# Nanobody substitutions at the surface of a fungal DRBM domain

The starting design was a 121-residue nanobody directed at a DRBM domain-containing protein from Agaricineae, and it had no reliably predicted position on that target. Every structure and binding outcome described here was computed rather than measured.

Target sequence: MSALTGTNRLNSYLQERGRMSSLSWVESWAGPPHAKTFTCICKIDGKAFGEGQGPKKHIAKDLAADAAWAVLIAAAGGGSS

Starting nanobody: EVQLVESGGGLVQAGGFLRLSCELRGSISGNSIMAWFRQAPGKEREFVAGMSSTSFAAEFVKGRFTISRDNAKSTVYLQMSSLKPEDTAIYFCARIVLILSPDFGPVDVYWGRGTQVTVSS

Predicted starting complex, target first:
Amino acid sequence: MSALTGTNRLNSYLQERGRMSSLSWVESWAGPPHAKTFTCICKIDGKAFGEGQGPKKHIAKDLAADAAWAVLIAAAGGGSS
Amino acid sequence: EVQLVESGGGLVQAGGFLRLSCELRGSISGNSIMAWFRQAPGKEREFVAGMSSTSFAAEFVKGRFTISRDNAKSTVYLQMSSLKPEDTAIYFCARIVLILSPDFGPVDVYWGRGTQVTVSS
Repeated sequence: MSALTGTNRLNSYLQERGRMSSLSWVESWAGPPHAKTFTCICKIDGKAFGEGQGPKKHIAKDLAADAAWAVLIAAAGGGSS
Repeated sequence: EVQLVESGGGLVQAGGFLRLSCELRGSISGNSIMAWFRQAPGKEREFVAGMSSTSFAAEFVKGRFTISRDNAKSTVYLQMSSLKPEDTAIYFCARIVLILSPDFGPVDVYWGRGTQVTVSS
């Protein structure tokens, strides 16, 4: 089985559907320099589909991608494994 | 085990407001998303708003609909304002459980029964 999660899984999903150009990101952080919380918003066609937070940027981005992927799957009427 | 109990739908005039509620039953922690979807007659189900650690909403309802939660009541809300006839639909609460293992891809989606929102002109 594929080991894809996070941004890799979302990218593969969108590539298979010719929709990579729909993907964009908004990234930010907050908190003191030694305890930053990163926030990443995953947008599909300019619309927020997922958001993630974490102590590192790549963690927040992968979580946002997982959320967006999950919303896309649920919206497609299945959402089952 | 996981159950979603929706309420708050009804008939409202254009320009009005409603608050939908979704009570969460069951034990799920970690990576889950609470979301609202809607489906109008003859249309495909569409994403409305979602919430994880922060909230986000689809562009067509941005500024009009807000998702929030009350952890003491295990309830997620969709506050709808400035309602329009095109917002008429069945609104579904969904809990989307992300598998935490990086080696697994599937999500589990739990749907509520839906609550009807009808906006008259």

Residues were numbered sequentially along each chain, not by an antibody convention. Each variant was made from, and compared with, the best design at that point, termed the parent. Substitutions always refer to the nanobody.

## The CDR3 loop

The model indicated that V109N, in CDR3, weakened the interface with the target. A branched hydrophobic side chain became a polar amide, which is costlier to bury. Neither parent nor variant could be placed reliably, however, so the loss could not be traced to a contact.

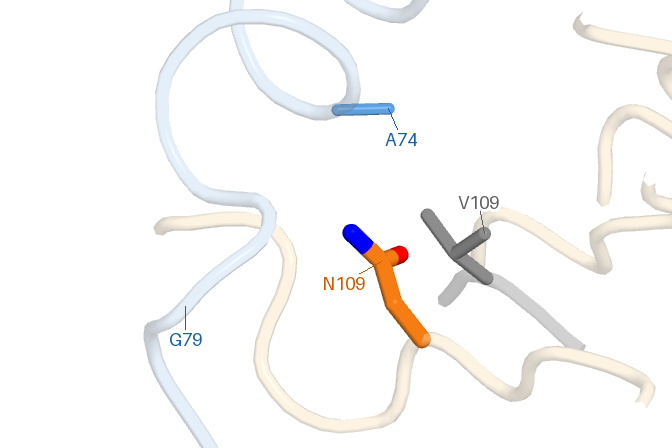
V109N near target Ala74 and Gly79, with the old side chain in gray, the new one in orange and target residues in blue. Here and below, any dashes link polar atoms that lie close in one sampled model; the description keeps to bonds found in a majority of the models.

The binder bearing I96R+D108L was predicted to engage the target less tightly than the parent. One CDR3 position gained a positive charge while another lost a negative one. The binding geometry stayed uncertain, and neither substitution could be singled out.

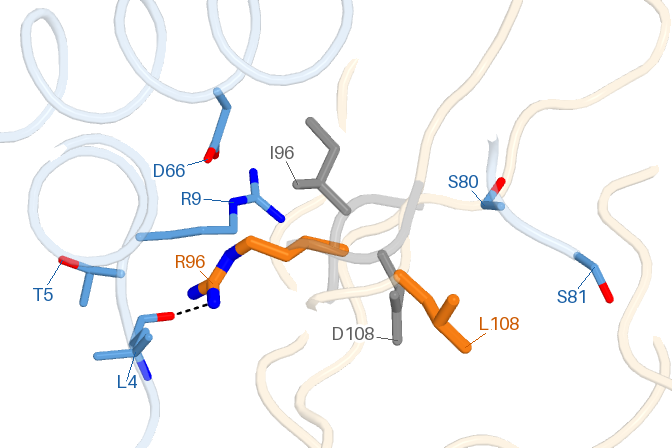
I96R+D108L, with the parent laid onto the variant's pose and target Leu4, Thr5, Arg9, Asp66, Ser80 and Ser81 drawn.

Against the target, D103E made for an essentially unchanged binder in the predictions. This conservative CDR3 substitution kept the charge and added one methylene group, and the complex remained poorly defined.

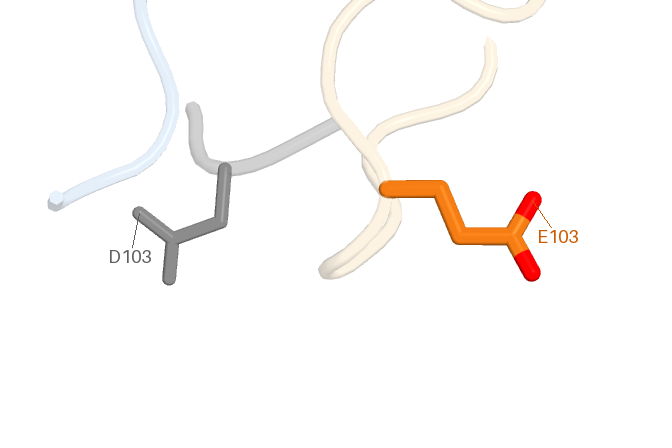
D103E, with the parent laid onto the variant's pose and no target residue close enough to be drawn.

## CDR2 and CDR3

When S55T+P102A was assessed, the binder was predicted to perform like the parent. Where the parent had offered no dependable contacts, Thr55 in CDR2 now grazed target Glu51, while Ala102 in CDR3 found no lasting partner. So marginal a contact was consistent with the neutral outcome, and the pair was not retained.

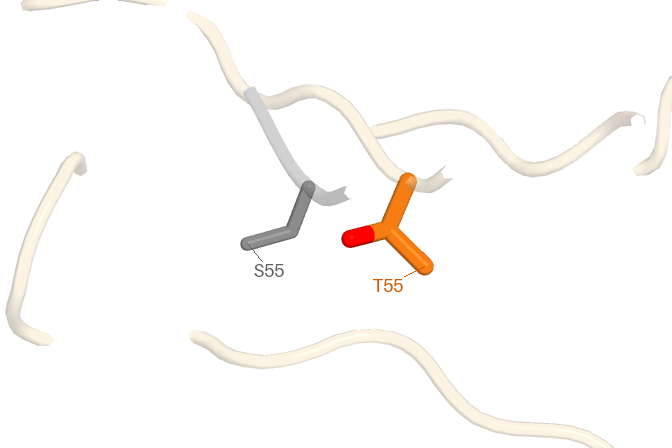
S55T, with no target residue close enough to be drawn.

In silico, the affinity of the P102D variant was on par with that of the parent. Like alanine before it, aspartate at this position made no persistent contact with the target. The starting design thus seemed not to depend on the ring of its Pro102.

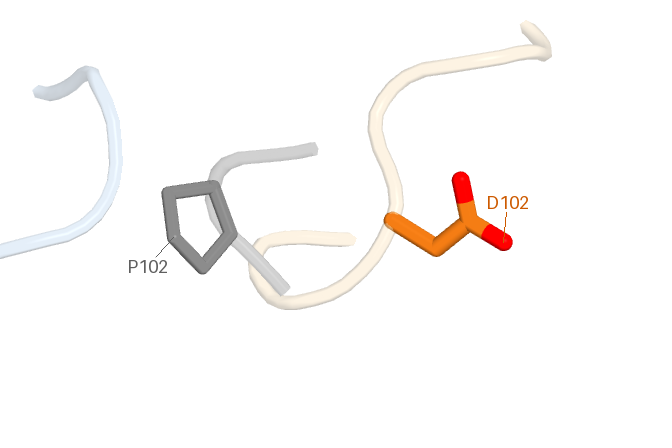
P102D, with the parent laid onto the variant's pose and no target residue close enough to be drawn.

According to the model, I96R+F104Y weakened the interface. Both positions lay in CDR3, and no trustworthy geometry emerged to explain the decline. Arg96 had now appeared in two poorer variants, which cast suspicion on it without isolating it from the hydroxyl added at position 104.

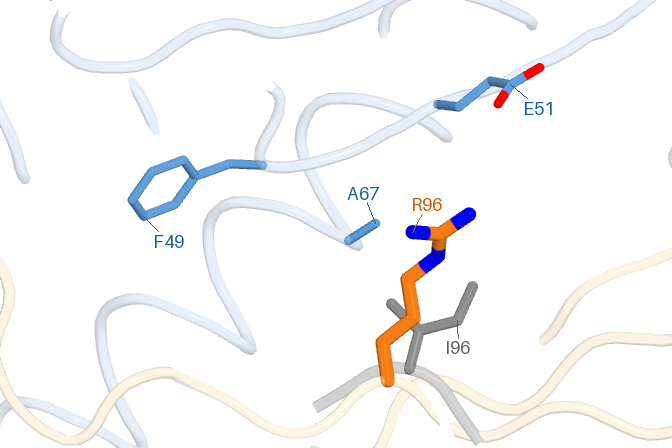
I96R, with the parent laid onto the variant's pose and target Phe49, Glu51 and Ala67 drawn.

The binder bearing S55T alone was expected to engage the target about as tightly as the parent. Threonine kept the hydroxyl and added a methyl group. This time the complex was too uncertain to confirm the earlier brush with target Glu51.

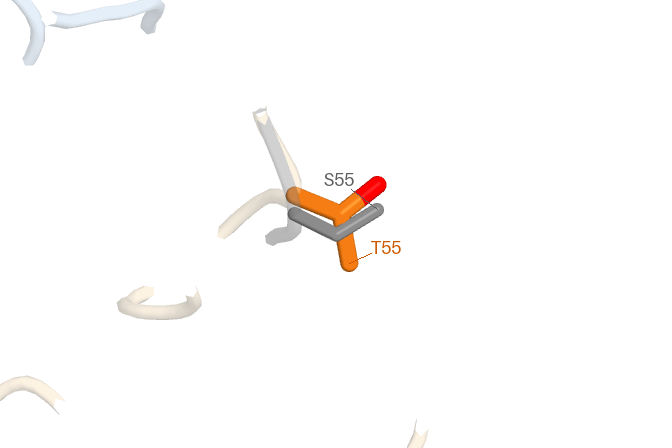
S55T, with the parent laid onto the variant's pose and no target residue close enough to be drawn.

S53A likewise left predicted binding about where it was. Removing this CDR2 hydroxyl carried no evident cost, although the placement of the nanobody remained unresolved.

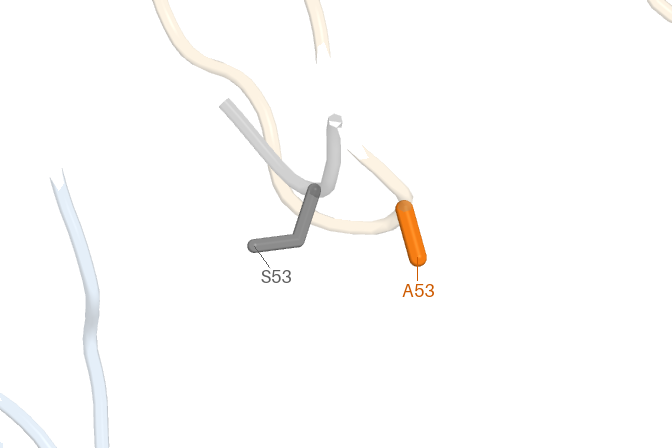
S53A, with the parent laid onto the variant's pose and no target residue close enough to be drawn.

On assessment, S55G+I96N underperformed the parent in the model. Glycine would be expected to loosen CDR2, and asparagine made position 96 polar without charging it. In the absence of reliable contacts, either could have been responsible.

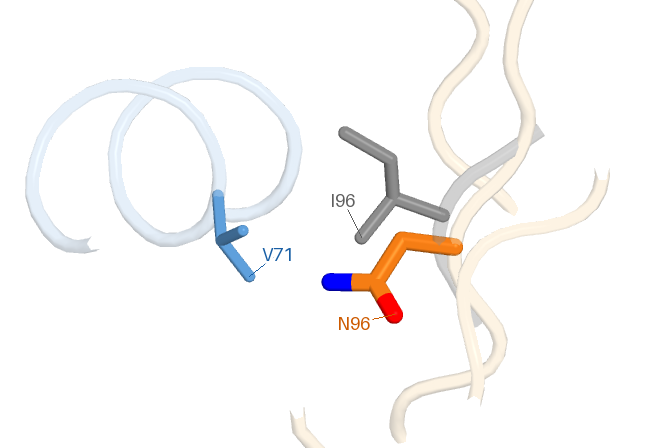
I96N, with the parent laid onto the variant's pose and target Val71 drawn.

The computed affinity of the I96F+F104D variant declined relative to the parent. Position 96 stayed hydrophobic but became bulkier, while position 104 traded an aromatic ring for a carboxylate. Again there were no dependable contacts to interpret. Arginine, asparagine and phenylalanine at position 96 had all accompanied losses, suggesting that both the shape and the hydrophobicity of isoleucine mattered, though each had come with a second substitution. The starting design remained the parent.

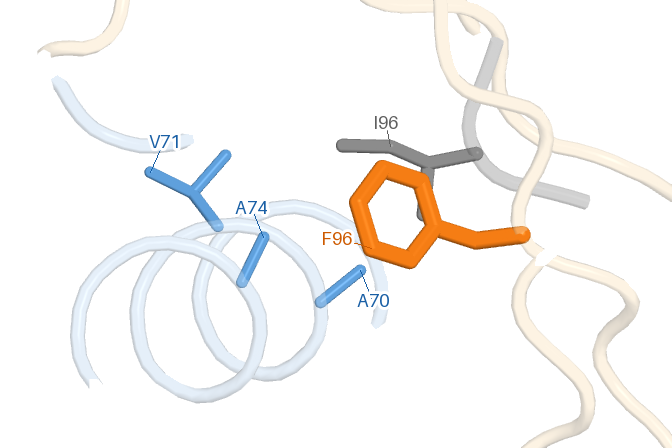
I96F, with target Ala70, Val71 and Ala74 drawn.

## CDR1 and CDR2

The model indicated that N31R+F56W strengthened the interface, and this variant became the parent. The nanobody, previously without a settled position, could now be placed on the target. Trp56 in CDR2 lay against target strand residues Phe49, Gly50 and Glu51 and helical Ala67, and it formed a hydrogen bond to the backbone of Phe49. Arg31 in CDR1 had no consistent contact at this stage.

Tryptophan plausibly suited this site because glycine and alanine leave room for a broad ring, and because the indole carries a hydrogen-bond donor that phenylalanine lacks. The contacts therefore pointed to Trp56, but the two substitutions were never tested separately.

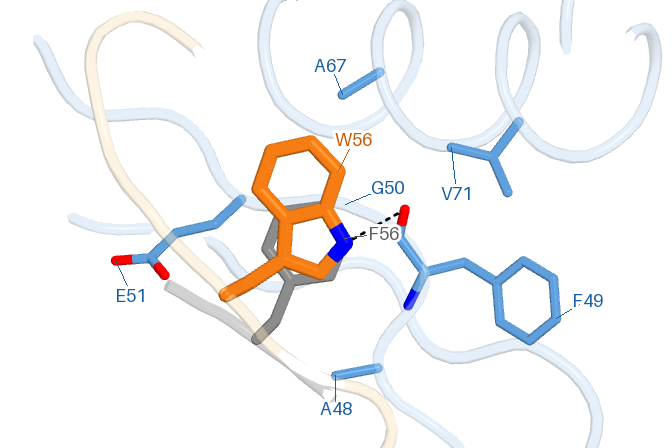
F56W, with target Ala48, Phe49, Gly50, Glu51, Ala67 and Val71 drawn.

## CDR3 at the target helices

The binder bearing P106R was predicted to engage the target far more tightly than the parent, and it was carried forward. Local contacts did not explain so large a gain, since both proline and arginine only skimmed target Trp69. The differences lay elsewhere: binder Leu100 now packed against Trp69, and binder Thr54 gained a hydrogen bond to target Glu51. Removing the backbone constraint of proline may have let CDR3 settle more favorably, although an effect of the added charge could not be excluded.

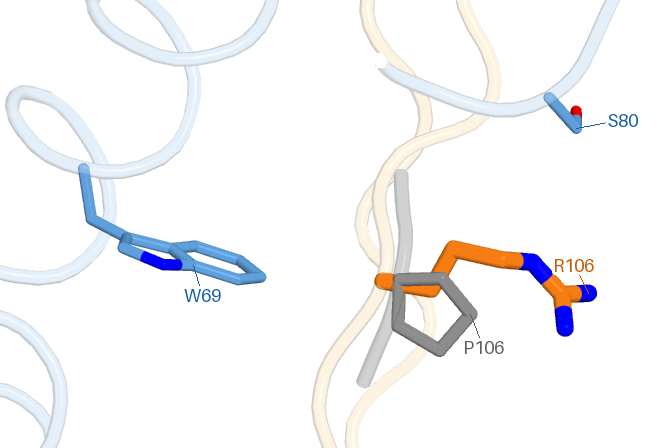
P106R, with target Trp69 and Ser80 drawn.

Against the target, G105S made for a binder of about the same predicted strength. Gly105 had been in faint contact with target Arg9 and Trp69, whereas serine packed against both and hydrogen-bonded to Arg9. Meanwhile, the main-chain hydrogen bond between binder Pro102 and target Leu4 disappeared. The gain and loss may have offset each other, and the parent was kept.

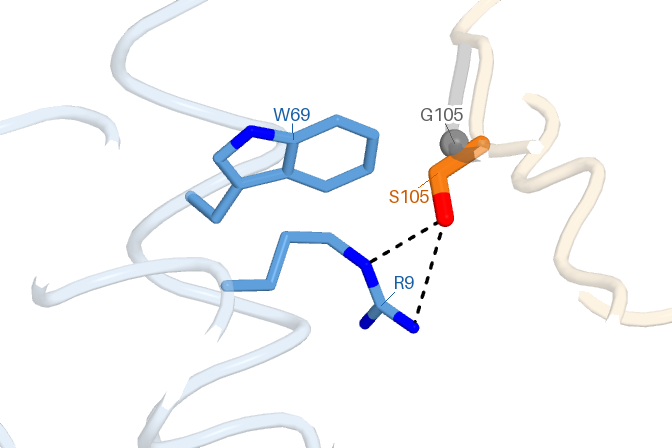
G105S, with target Arg9 and Trp69 drawn.

## The target strands and the tip of CDR3

When E59L was assessed, modelled binding matched that of the parent. Glu59 in CDR2 had lightly contacted target Lys43 and Gly46, while leucine rested on Phe49 and Gly50, a reasonable surface for a nonpolar side chain. However, binder Thr54 lost its hydrogen bond to target Glu51, and framework Trp111 no longer packed on target Ala74. The new contact apparently came at the expense of others, and it was not adopted.

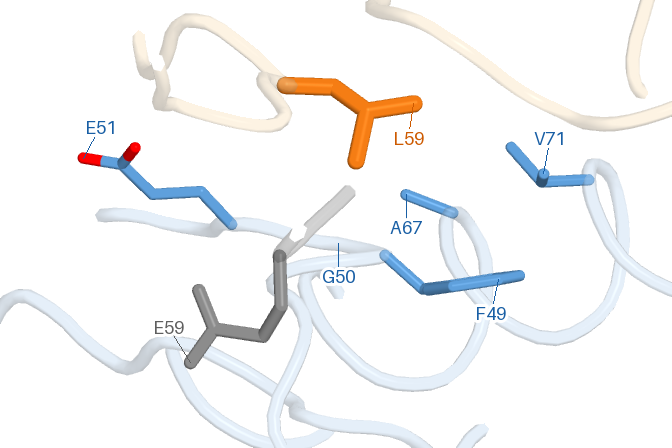
E59L, with the parent laid onto the variant's pose and target Phe49, Gly50, Glu51, Ala67 and Val71 drawn.

In silico, the affinity of the L100Y+S101D variant fell below that of the parent. In CDR3, Leu100 had packed against target Arg9 and Trp69, and Ser101 had grazed Arg9. Neither replacement held a stable contact, even though aspartate might in principle have paired with the arginine. Binder Pro102 also lost its packing on target Ala3 and its main-chain bond to Leu4, and the bond from binder Thr54 to target Glu51 was gone. Tyrosine may have fitted poorly where leucine had sat, but the aspartate could also have displaced the loop.

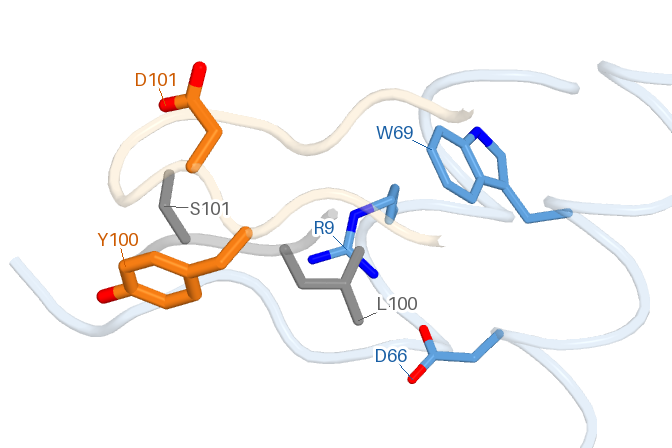
L100Y+S101D, with target Arg9, Asp66 and Trp69 drawn.

By the model's account, A58P+D103P strengthened the interface, and the variant became the parent. In CDR2, a glancing contact between Ala58 and target Ala48 gave way to packing of Pro58 against target Lys47. In CDR3, Pro103 remained as peripheral to target Met1 and Leu4 as aspartate had been, but its neighbors changed partners. Binder Pro102 gained packing on target Ser2 while giving up its main-chain bond to Leu4, and the backbone of binder Phe104 formed a hydrogen bond to target Arg9. The prolines may have stiffened their loops in useful conformations, although their separate contributions were unknown.

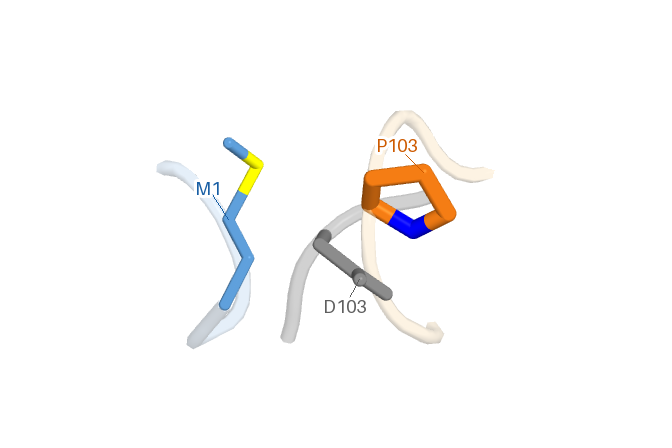
D103P, with target Met1 drawn.

## CDR1 and the base of CDR3

The binder bearing M34T+D108Y was expected to engage the target as tightly as the parent. Position 34 in CDR1 had no regular contact with either side chain, and Tyr108 in CDR3 did not keep the slight contact that aspartate had made with target Gly79. Framework Phe37 gained packing on target Val71 without evident benefit. Both substituted positions appeared peripheral, and the pair was not retained.

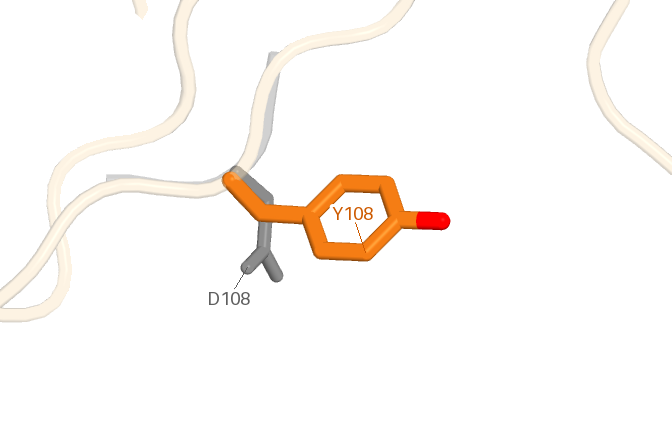
D108Y, with no target residue close enough to be drawn.

## The interface as a whole

The best design overall carried N31R+F56W+A58P+D103P+P106R. It was predicted to bind far better than the starting nanobody, with a confidently modelled interface.

Final nanobody: EVQLVESGGGLVQAGGFLRLSCELRGSISGRSIMAWFRQAPGKEREFVAGMSSTSWAPEFVKGRFTISRDNAKSTVYLQMSSLKPEDTAIYFCARIVLILSPPFGRVDVYWGRGTQVTVSS

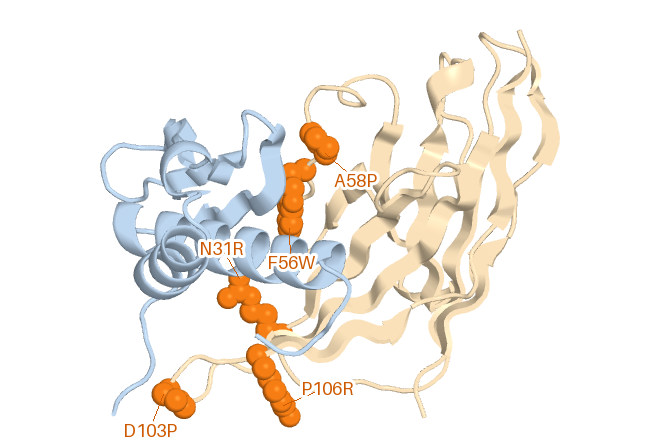
The final complex, with the target in pale blue, the nanobody in pale orange and side chains that differ from the start as orange spheres.

On the target's helical surface, the predictions favored hydrophobic side chains. Binder Ile96 covered target Ala70, Val71 and Ala74, which in hindsight offered a reason why polar or bulkier replacements might fit poorly. Binder Leu98 met target Asp66 and Ala70, Leu100 met Arg9 and Trp69, and Val107 met Trp69, Ala70 and Ile73. Binder Val109 rested on target Ala74, a nonpolar contact consistent with the poorer showing of asparagine there. Binder Ile33 packed on target Ala67, and the framework aromatics Phe37, Phe47 and Trp111 together covered target Phe49, Val71, Ala74 and Ala75.

Along the target strands, the favored arrangement was a tryptophan at binder position 56 that both packed and bonded to the backbone of target Phe49. It was flanked by binder Thr54, hydrogen-bonded to target Glu51, and by binder Pro58 and Phe60 against target Lys47. Complementary charges completed the final model: binder Glu59 formed a salt bridge with target Lys43, and binder Arg31 now formed one with target Asp66 while also bonding to the backbone of Leu63. At the CDR3 tip, binder Pro102 lay on the target's first three residues, with the Phe104 backbone bonded to target Arg9.

The predictions thus favored keeping aliphatic residues at binder positions 96, 100 and 109, tryptophan at 56 together with arginine at 31, and arginine rather than proline at 106, with prolines instead at 58 and 103. They argued against asparagine at 109 and, on the evidence of paired substitutions, against charged, polar or aromatic residues at 96 and the tyrosine–aspartate pair at 100 and 101. New contacts at 59 or 105 brought no predicted advantage when existing contacts were lost alongside them.